Researcher: The target is a YjbQ family protein from Chloroflexota, possibly just one domain of it. Its sequence is: MQISSAPAVAVQLRRLMLETREPIQFLDITDEVLDLVRDVGLRQGVVTIFSRHTTAAVCIQEDEPLLLEDLREFLQRSAPAHAHYRHNDFRVRTVHMHDDESPNGHAHCLQLMLGTSENVPVEHGELLLGTWQRIFVVELDGPRPAREVIIQAVGSAD

The starting design is a 65-residue minibinder: PPDEYDEVVLIYNDDDDDGDDSDDDGSRRRRRLRFPADFDEDDDSDDSDDYRLLRRFLRRLRRYR

Predicted complex (target, then binder):
């Protein structure tokens, strides 16, 4: 019996570096994840999508323009940017202070609610997204000149 | 090994803004780069548009750690 010389587990990582232009912005990265699955030849496994920022999130939602406006307004109501946050009290806060930090307590709260990462299974070489599911990076403290999001495929490949 | 590369996709807006942002979401650009894992972001001897853009992103990410 000849066992394939391919590794039992294939691992491939890509860094997505995104410019954002709006205070809250949904950036559809589904095609980048699909490209990773195709390029690896991944047949069975998972892709992890991971934000490296505490003020940018990852979620899976429908890419319908009116819904995205509803979601933006919902996020703004849930943690308004102009509300009081202790994290923004720069006279009191001493931990992790930066000279150029803007008030972003709202974005941290929203990121906690939305989450840092998603995992999408792969079967028969396909992401198991439902018909209406798209993968979004969600900017919560924009505009930002650069955001880093990791996508990583792990599993068996051709 | 020569096949050790960092794989990066840069996703950014076209700076030629004409003020119409309604249906022109296709103005967002994607550049897929592979570069040696020992890429020196401070070495600008290669000034190709791709590497210049990558250095811009890397410096901005470091600034906002």
């Amino acid at each position: 019996m000849q066992i394939s010389s391919a590794p039992a587990v294939a691992v491939q990582l890509r860094r997505l570096m995104l410019e954002t232009r709006e205070p809250i912005q949904f950036l559809d990265i589904t095609d980048e994840v699909l490209d990773l699955v195709r390029d690896v030849g991944l047949r069975q496994g998972v892709v992890t999508i991971f934000s490296r920022h505490t003020t940018a999130a990852v979620c899976i939602q429908e890419d319908e323009p009116l819904l995205l406006e509803d979601l933006r307004e919902f996020l703004q109501r849930s943690a308004p940017a102009h509300a009081h946050y202790r994290h923004n009290d720069f006279r009191v806060r001493t931990v992790h202070m930066h000279d150029d930090e803007s008030p972003n307590g709202h974005a941290h709260c929203l990121q906690l609610m939305l989450g840092t990462s998603e995992n999408v299974p792969v079967e028969h070489g396909e992401l198991l997204l439902g018909t209406w599911q798209r993968i979004f990076v969600v900017e919560l403290d924009g505009p930002r000149p650069a955001r880093e999001v990791i996508i990583q495929a792990v599993g068996s490949a051709d | 090994p020569p096949d050790e590369y960092d794989e990066v996709v840069l996703i950014y807006n076209d700076d030629d803004d004409d003020g119409d942002d309604s249906d022109d979401d296709g103005s967002r650009r994607r550049r897929r780069l592979r570069f040696p894992a020992d890429f020196d972001e401070d070495d600008d001897s290669d000034d190709s548009d791709d590497y210049r853009l990558l250095r811009r992103f890397l410096r901005r990410l470091r600034r906002y750690r």

Where does it sit?

Modeller: Along a target strand running from Q12 to E19, and against neighbouring parts such as the loop around P145. The binder's first strand pairs with that target strand, flanked by the binder's second strand and helix. Every structure and binding effect here comes from computation, not experiment. Each variant is compared with the parent, the best design so far.

Researcher: Hypothetically, would D to E at position 20 leave this binder worse at holding the target, or better?

Modeller: Neither, in the prediction. This binder loop position makes no lasting target contact with either acid, so the extra length has no evident use. The parent stays.

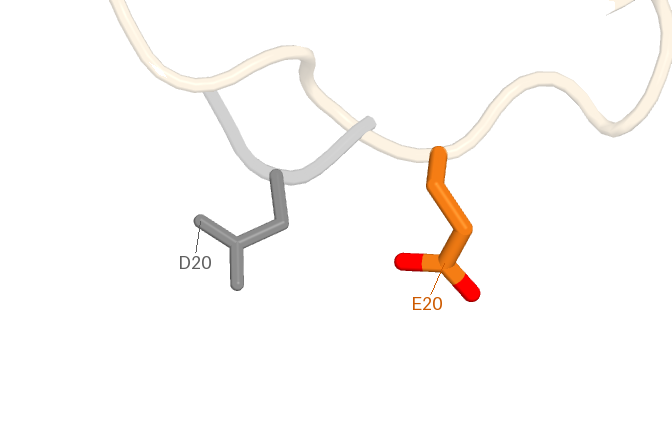
D to E at position 20, with the old side chain gray and the new orange; target residues, blue in close-ups, are too distant to appear here. These views use one predicted model apiece and draw its polar contacts as dashes; the discussion ignores those that don't recur across predictions.

Researcher: In what direction, if any, would R to N at position 30 move binding?

Modeller: Downward, as modelled. From the second strand, the arginine hydrogen-bonds to the backbone of target D28 and lies against target E32, forming a salt bridge. The variant cannot be placed reliably and is dropped. Asparagine probably lacks the reach and charge for that job.

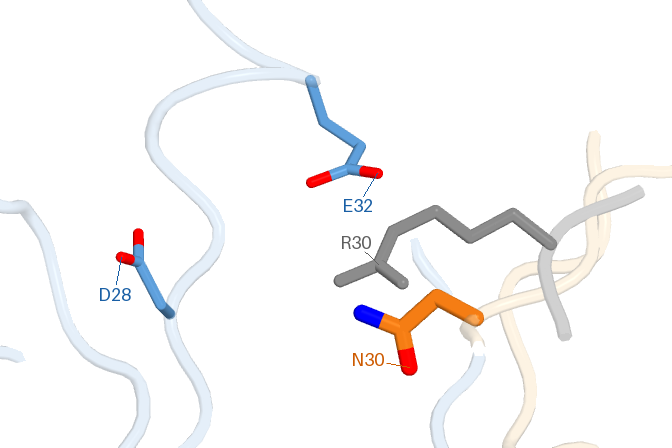
R to N at position 30, overlaid on the parent's pose, with target D28 and E32.

Researcher: Is the variant with N to H at position 13 a stronger binder?

Modeller: No, it is predicted to bind about as well. Both residues rest against target R21 and make a backbone hydrogen bond to target E19. Salt bridges appear from binder D6 to target R15 and binder R30 to target D35, without net benefit, so asparagine stays.

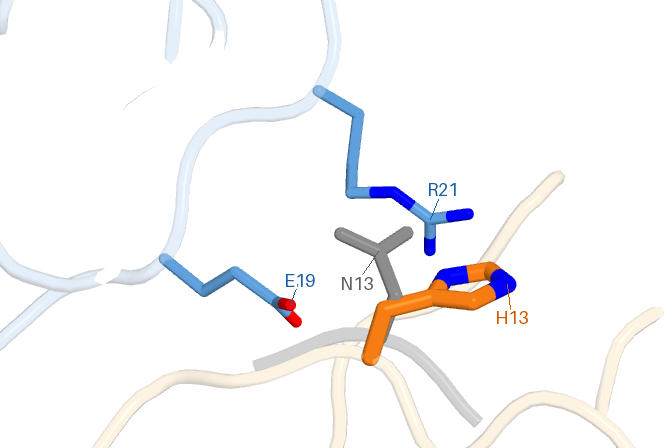
N to H at position 13, with target E19 and R21.

Researcher: Take N to E at position 13, D to K at 15, R to W at 30 and R to Q at 32. Which binds more tightly, variant or parent?

Modeller: The parent, by prediction. The variant has no dependable pose. It removes the charges behind three salt bridges: binder D15 to target R21, binder R30 to target E32, and binder R32 to target D39. Position 13 also brings an acid near target E19. Poorer charge matching is plausible, though no single replacement can be blamed.

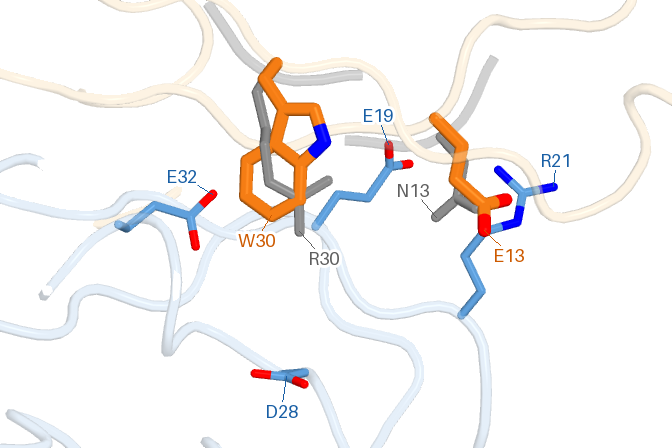
N to E at position 13 and R to W at 30, with target E19, R21, D28 and E32.

Researcher: What would you expect from E to P at position 7?

Modeller: Expect weaker binding. The glutamate hydrogen-bonds to target Q12, forms a salt bridge with target R14 and pairs its backbone with target R15. Proline has neither the charge nor a backbone NH for strand pairing, which may explain why no convincing pose emerges.

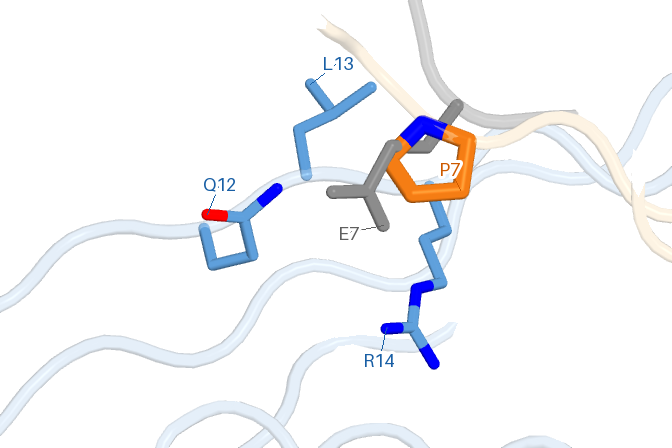
E to P at position 7, with target Q12, L13 and R14.

Researcher: Does combining V to Q at position 8, Y to N at 12, D to Y at 15 and L to I at 58 strengthen the hold?

Modeller: No, predicted binding gets far weaker, and the placement is uncertain. In the parent, binder V8 and L58 lie against target M17, binder D15 pairs with target R21, and binder Y12 only grazes target E19. Disturbing the methionine's nonpolar cover while removing a salt bridge could account for the loss.

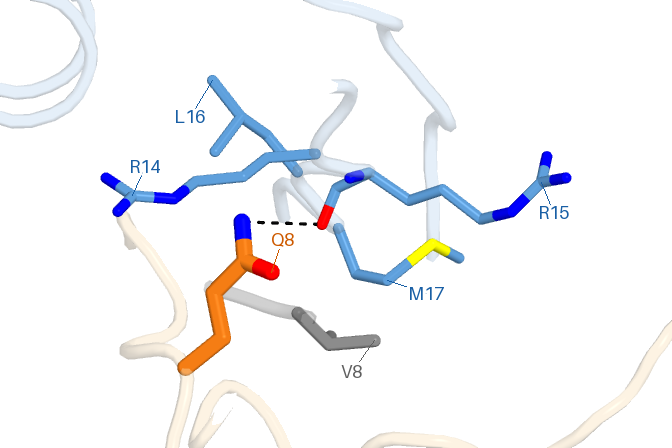
V to Q at position 8, with target R14, R15, L16 and M17.

Researcher: Would R to A at position 60 make this binder worse or better?

Modeller: Far better, as computed, and this variant becomes the parent. Both side chains sit on the helix against target P145, so the contacts don't explain the gain. Possibly the small, helix-friendly alanine fits against the proline ring more easily than a long, charged arginine.

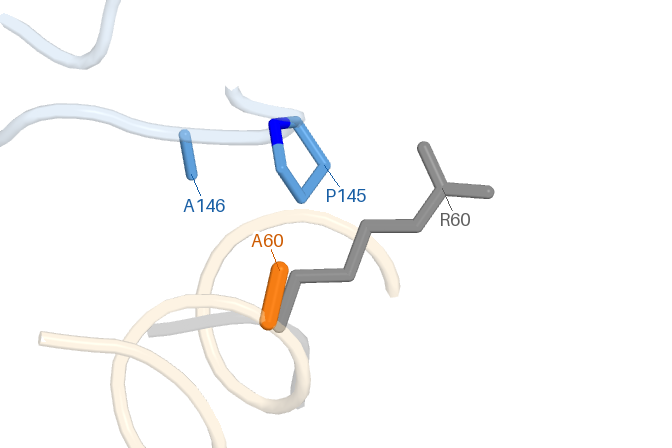
R to A at position 60, with target P145 and A146.

Researcher: Which way would binding move with L to V at position 10, R to E at 28, F to Y at 35 and L to P at 61?

Modeller: Downward, in the prediction. Binder L61 nestles against target M17, A146, R147 and E148; proline loses all of that and may distort the helix. Positions 10 and 28 now only brush target M17 and L27, respectively, and the new tyrosine just reaches target R15. Binder E7 also loses its hydrogen bonds. Small gains elsewhere apparently cannot compensate.

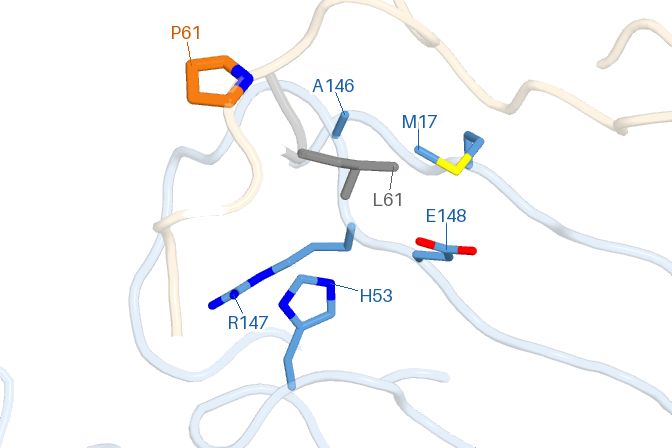
L to P at position 61, with target M17, H53, A146, R147 and E148.

Researcher: Does E to H at position 7 give a stronger binder?

Modeller: No, a weaker one, as modelled. Histidine keeps the backbone pairing with target R15 but loses the hydrogen bond to target Q12 and the packing and salt bridge with target R14. That suggests the side chain matters here, beyond strand pairing.

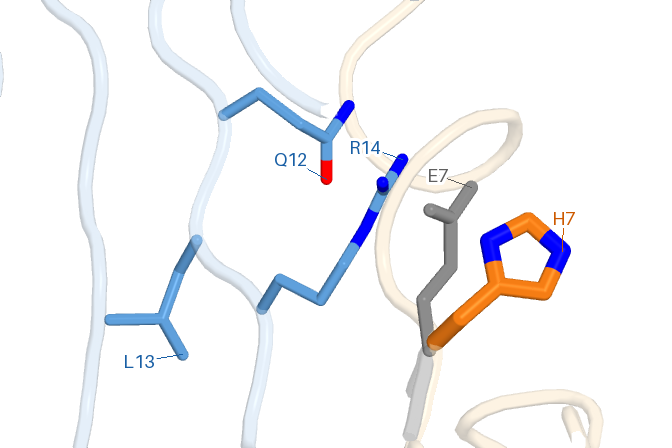
E to H at position 7, with target Q12, L13 and R14.

Researcher: Compare the parent with a variant carrying Y to Q at position 12, N to I at 13, F to L at 35 and L to F at 61. Which holds tighter?

Modeller: The parent, by a wide predicted margin. The variant finds no trustworthy pose. Isoleucine's side chain cannot reproduce the asparagine's hydrogen bond to target R21, and phenylalanine may crowd the space between target M17 and A146. Positions 12 and 35 have little contact to lose, but the effects cannot be separated.

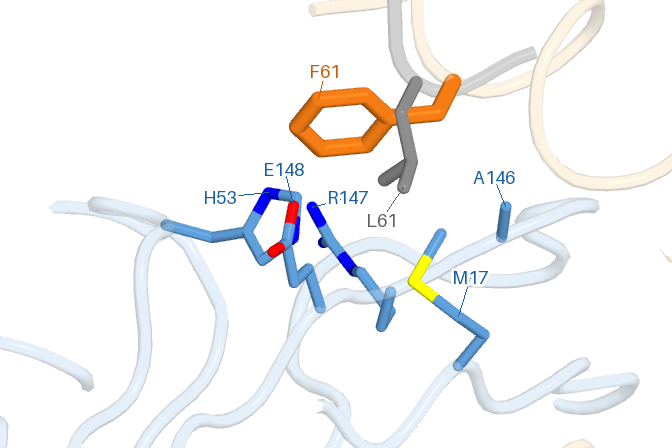
L to F at position 61, with target M17, H53, A146, R147 and E148.

Researcher: What should I expect from E to D at position 7, R to Y at 28, L to F at 54 and L to Q at 58?

Modeller: Expect roughly unchanged binding, so the parent stays. Aspartate preserves the glutamate's contacts. Tyrosine still lies on target L27, and adds packing against target R21 and hydrogen bonds to target Q25 and the E19 backbone. Phenylalanine settles onto target M17, while glutamine loses hold of it. Gains and losses may cancel.

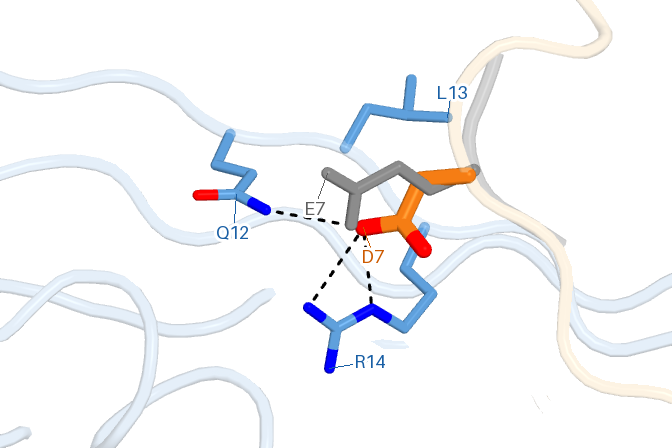
E to D at position 7, with target Q12, L13 and R14.

Researcher: Does E to P at position 41 tighten the binder's grip?

Modeller: No, computed binding stays about level. Neither residue engages the target from this loop, which may be why proline is tolerated. Binder V9 picks up contact with target R14, but the replacement is not kept.

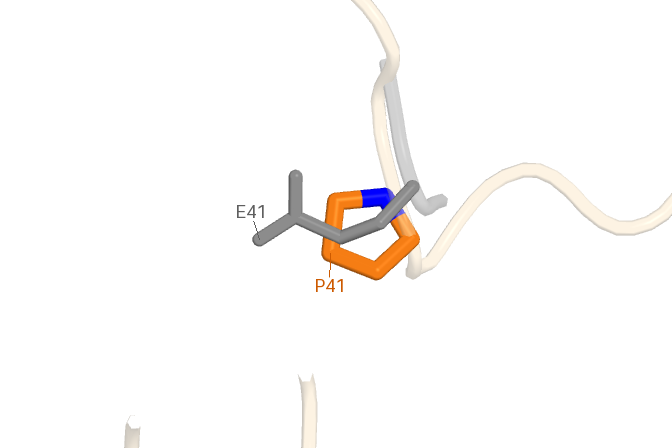
E to P at position 41, with no target residue close enough to show.

Researcher: Would E to L at position 7 help or hurt?

Modeller: It is predicted to hurt. Leucine still leans on target R14, but the salt bridge goes, along with the hydrogen bond to target Q12 and the backbone pairing with target R15. Packing alone seems a poor substitute for an acid.

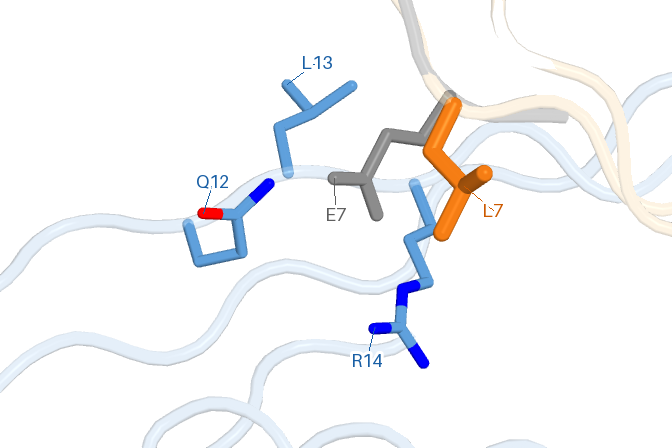
E to L at position 7, with target Q12, L13 and R14.

Researcher: Where would binding go with E to D at position 7, N to P at 13, D to A at 14 and R to Y at 28?

Modeller: Upward, as modelled, and all four pass into the new parent. Aspartate keeps the salt bridge to target R14 and the strand pairing, though not the bond to target Q12. Proline trades hydrogen bonds for packing against target E19 and R21, while position 14 stays off the target. Tyrosine again hydrogen-bonds to target Q25 and the E19 backbone. The replacements at 7 and 28 also occur in an earlier, neutral variant, so the credit belongs to the combination.

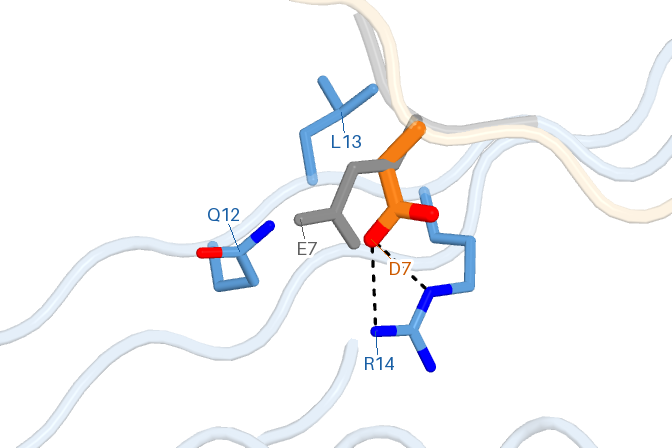
E to D at position 7, with target Q12, L13 and R14.

Researcher: Is the binder stronger with D to G at position 21?

Modeller: No, its predicted binding is about the same. This loop position has no stable target contact before or after, and the parent is retained.

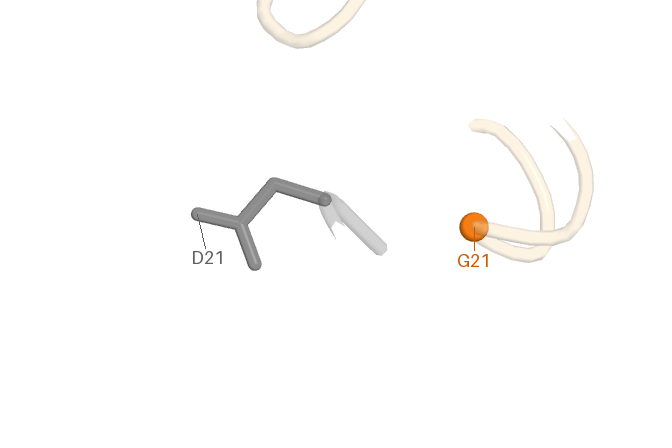
D to G at position 21, with the parent overlaid on the new pose and no target residue nearby.

Researcher: With D to L at position 7, V to N at 8, L to V at 10 and A to G at 60, does variant or parent bind more tightly?

Modeller: The parent is predicted to, by far. No reliable pose remains. The variant removes the acid facing target R14, makes one partner of target M17 polar and shortens another, and puts flexible glycine in the helix beside target P145. Any of these might contribute.

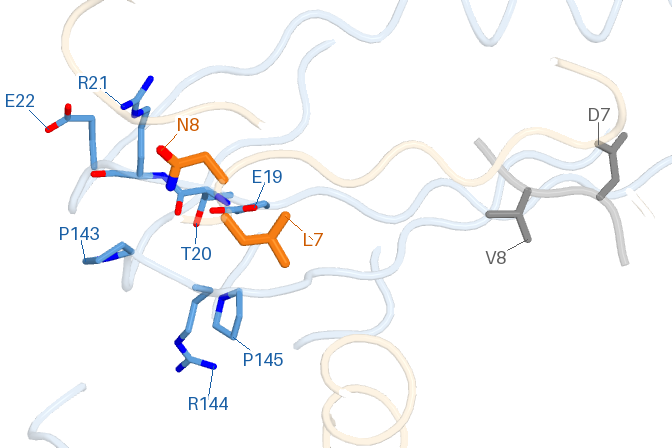
V to N at position 8 and D to L at 7, overlaid on the parent's pose, with target E19 to E22 and P143 to P145.

Researcher: What would you expect of F to A at position 35?

Modeller: Expect little change in binding. Neither second-strand residue holds a target contact. Elsewhere, binder E4, Y5 and D7 gain contacts with target R15, M17 and Q12, respectively, while binder V8 leaves target R15. The parent stays.

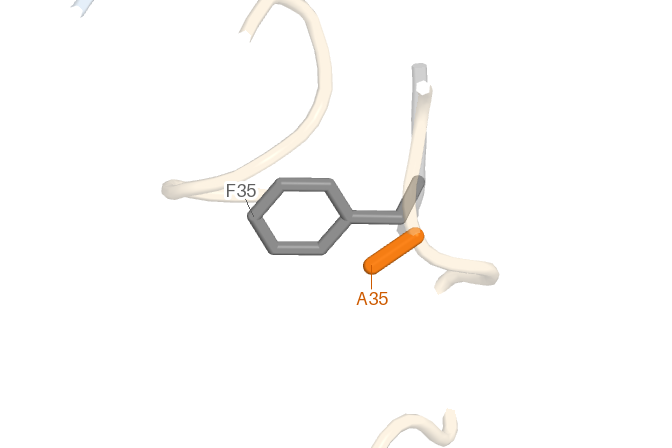
F to A at position 35, with no target residue within drawing distance.

Researcher: Do D to V at position 6, D to G at 21, F to A at 35 and D to P at 49 together strengthen binding?

Modeller: Yes, predicted binding strengthens, and all four are kept. Position 6 only skims target R15 either way, and the others stay clear of the target. Binder L54 gains packing against target M17, while binder V8 loses it with target R15. Direct contacts don't explain the improvement. Since the replacements at 21 and 35 are neutral alone, it may come from strand-favoring valine, proline early in the helix, or the combination.

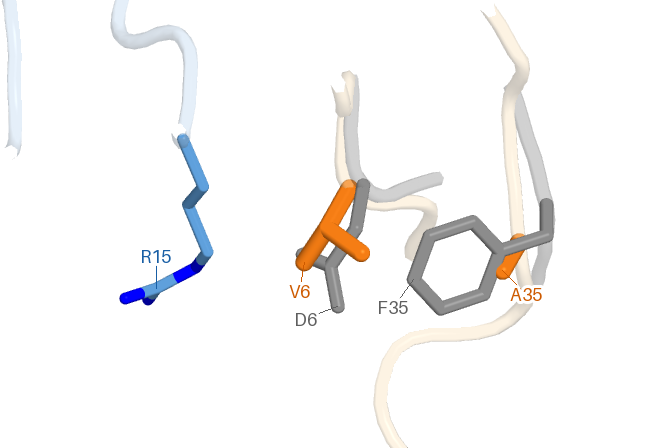
D to V at position 6 and F to A at 35, with target R15.

Researcher: Would V to D at position 8, P to Q at 13, F to W at 57 and L to W at 58 give the binder a looser hold on the target, or a firmer one?

Modeller: Far looser, by prediction, with no credible pose. Binder V8, F57 and L58 all touch target M17, and F57 also reaches target L18, E19 and A146. A charge and two bulky tryptophans probably disrupt that nonpolar cluster. Losing the proline against target E19 and R21 may contribute too.

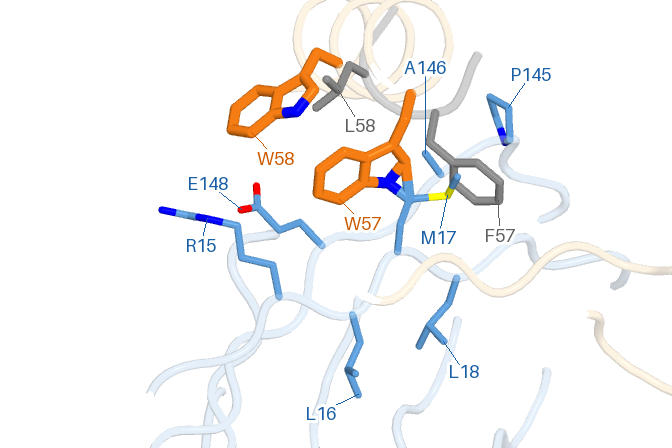
F to W at position 57 and L to W at 58, with target residues including M17, L18, P145 and A146.

Researcher: Which design is best overall?

Modeller: The one carrying V6, D7, P13, A14, G21, Y28, A35, P49 and A60. Its interface is confidently modelled, and it is predicted to bind far better than the start: PPDEYVDVVLIYPADDDDGDGSDDDGSYRRRRLRAPADFDEDDDSDDSPDYRLLRRFLRALRRYR

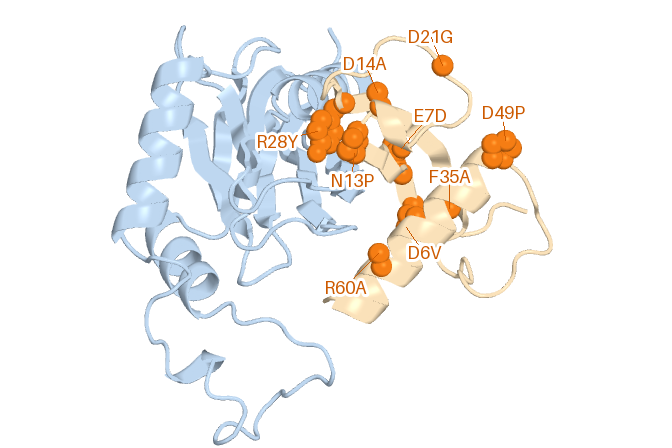
The whole final complex, target pale blue and binder pale orange, with side chains that differ from the start as orange spheres.

Researcher: So what does this target want from a binder?

Modeller: The predictions favor a strand whose positions 7, 9 and 11 pair with the backbone of target R15, M17 and E19. Nonpolar side chains at binder 8, 10, 54, 57, 58 and 61 surround target M17. At binder 60, facing target P145, alanine is much preferred to arginine, the only gain traced to a single replacement.

Around that core, they favor an acid at binder 7 for target R14 and arginine at binder 30 for target E32. The best design also keeps binder D15 and R32 opposite target R21 and D39, and has proline at 13 and tyrosine at 28, though their individual worth is unresolved.

The predictions argue against proline, histidine or leucine at 7 and asparagine at 30. Polar residues at 8, proline or phenylalanine at 61, and tryptophans at 57 and 58 also look best avoided, though that evidence comes only from combined replacements.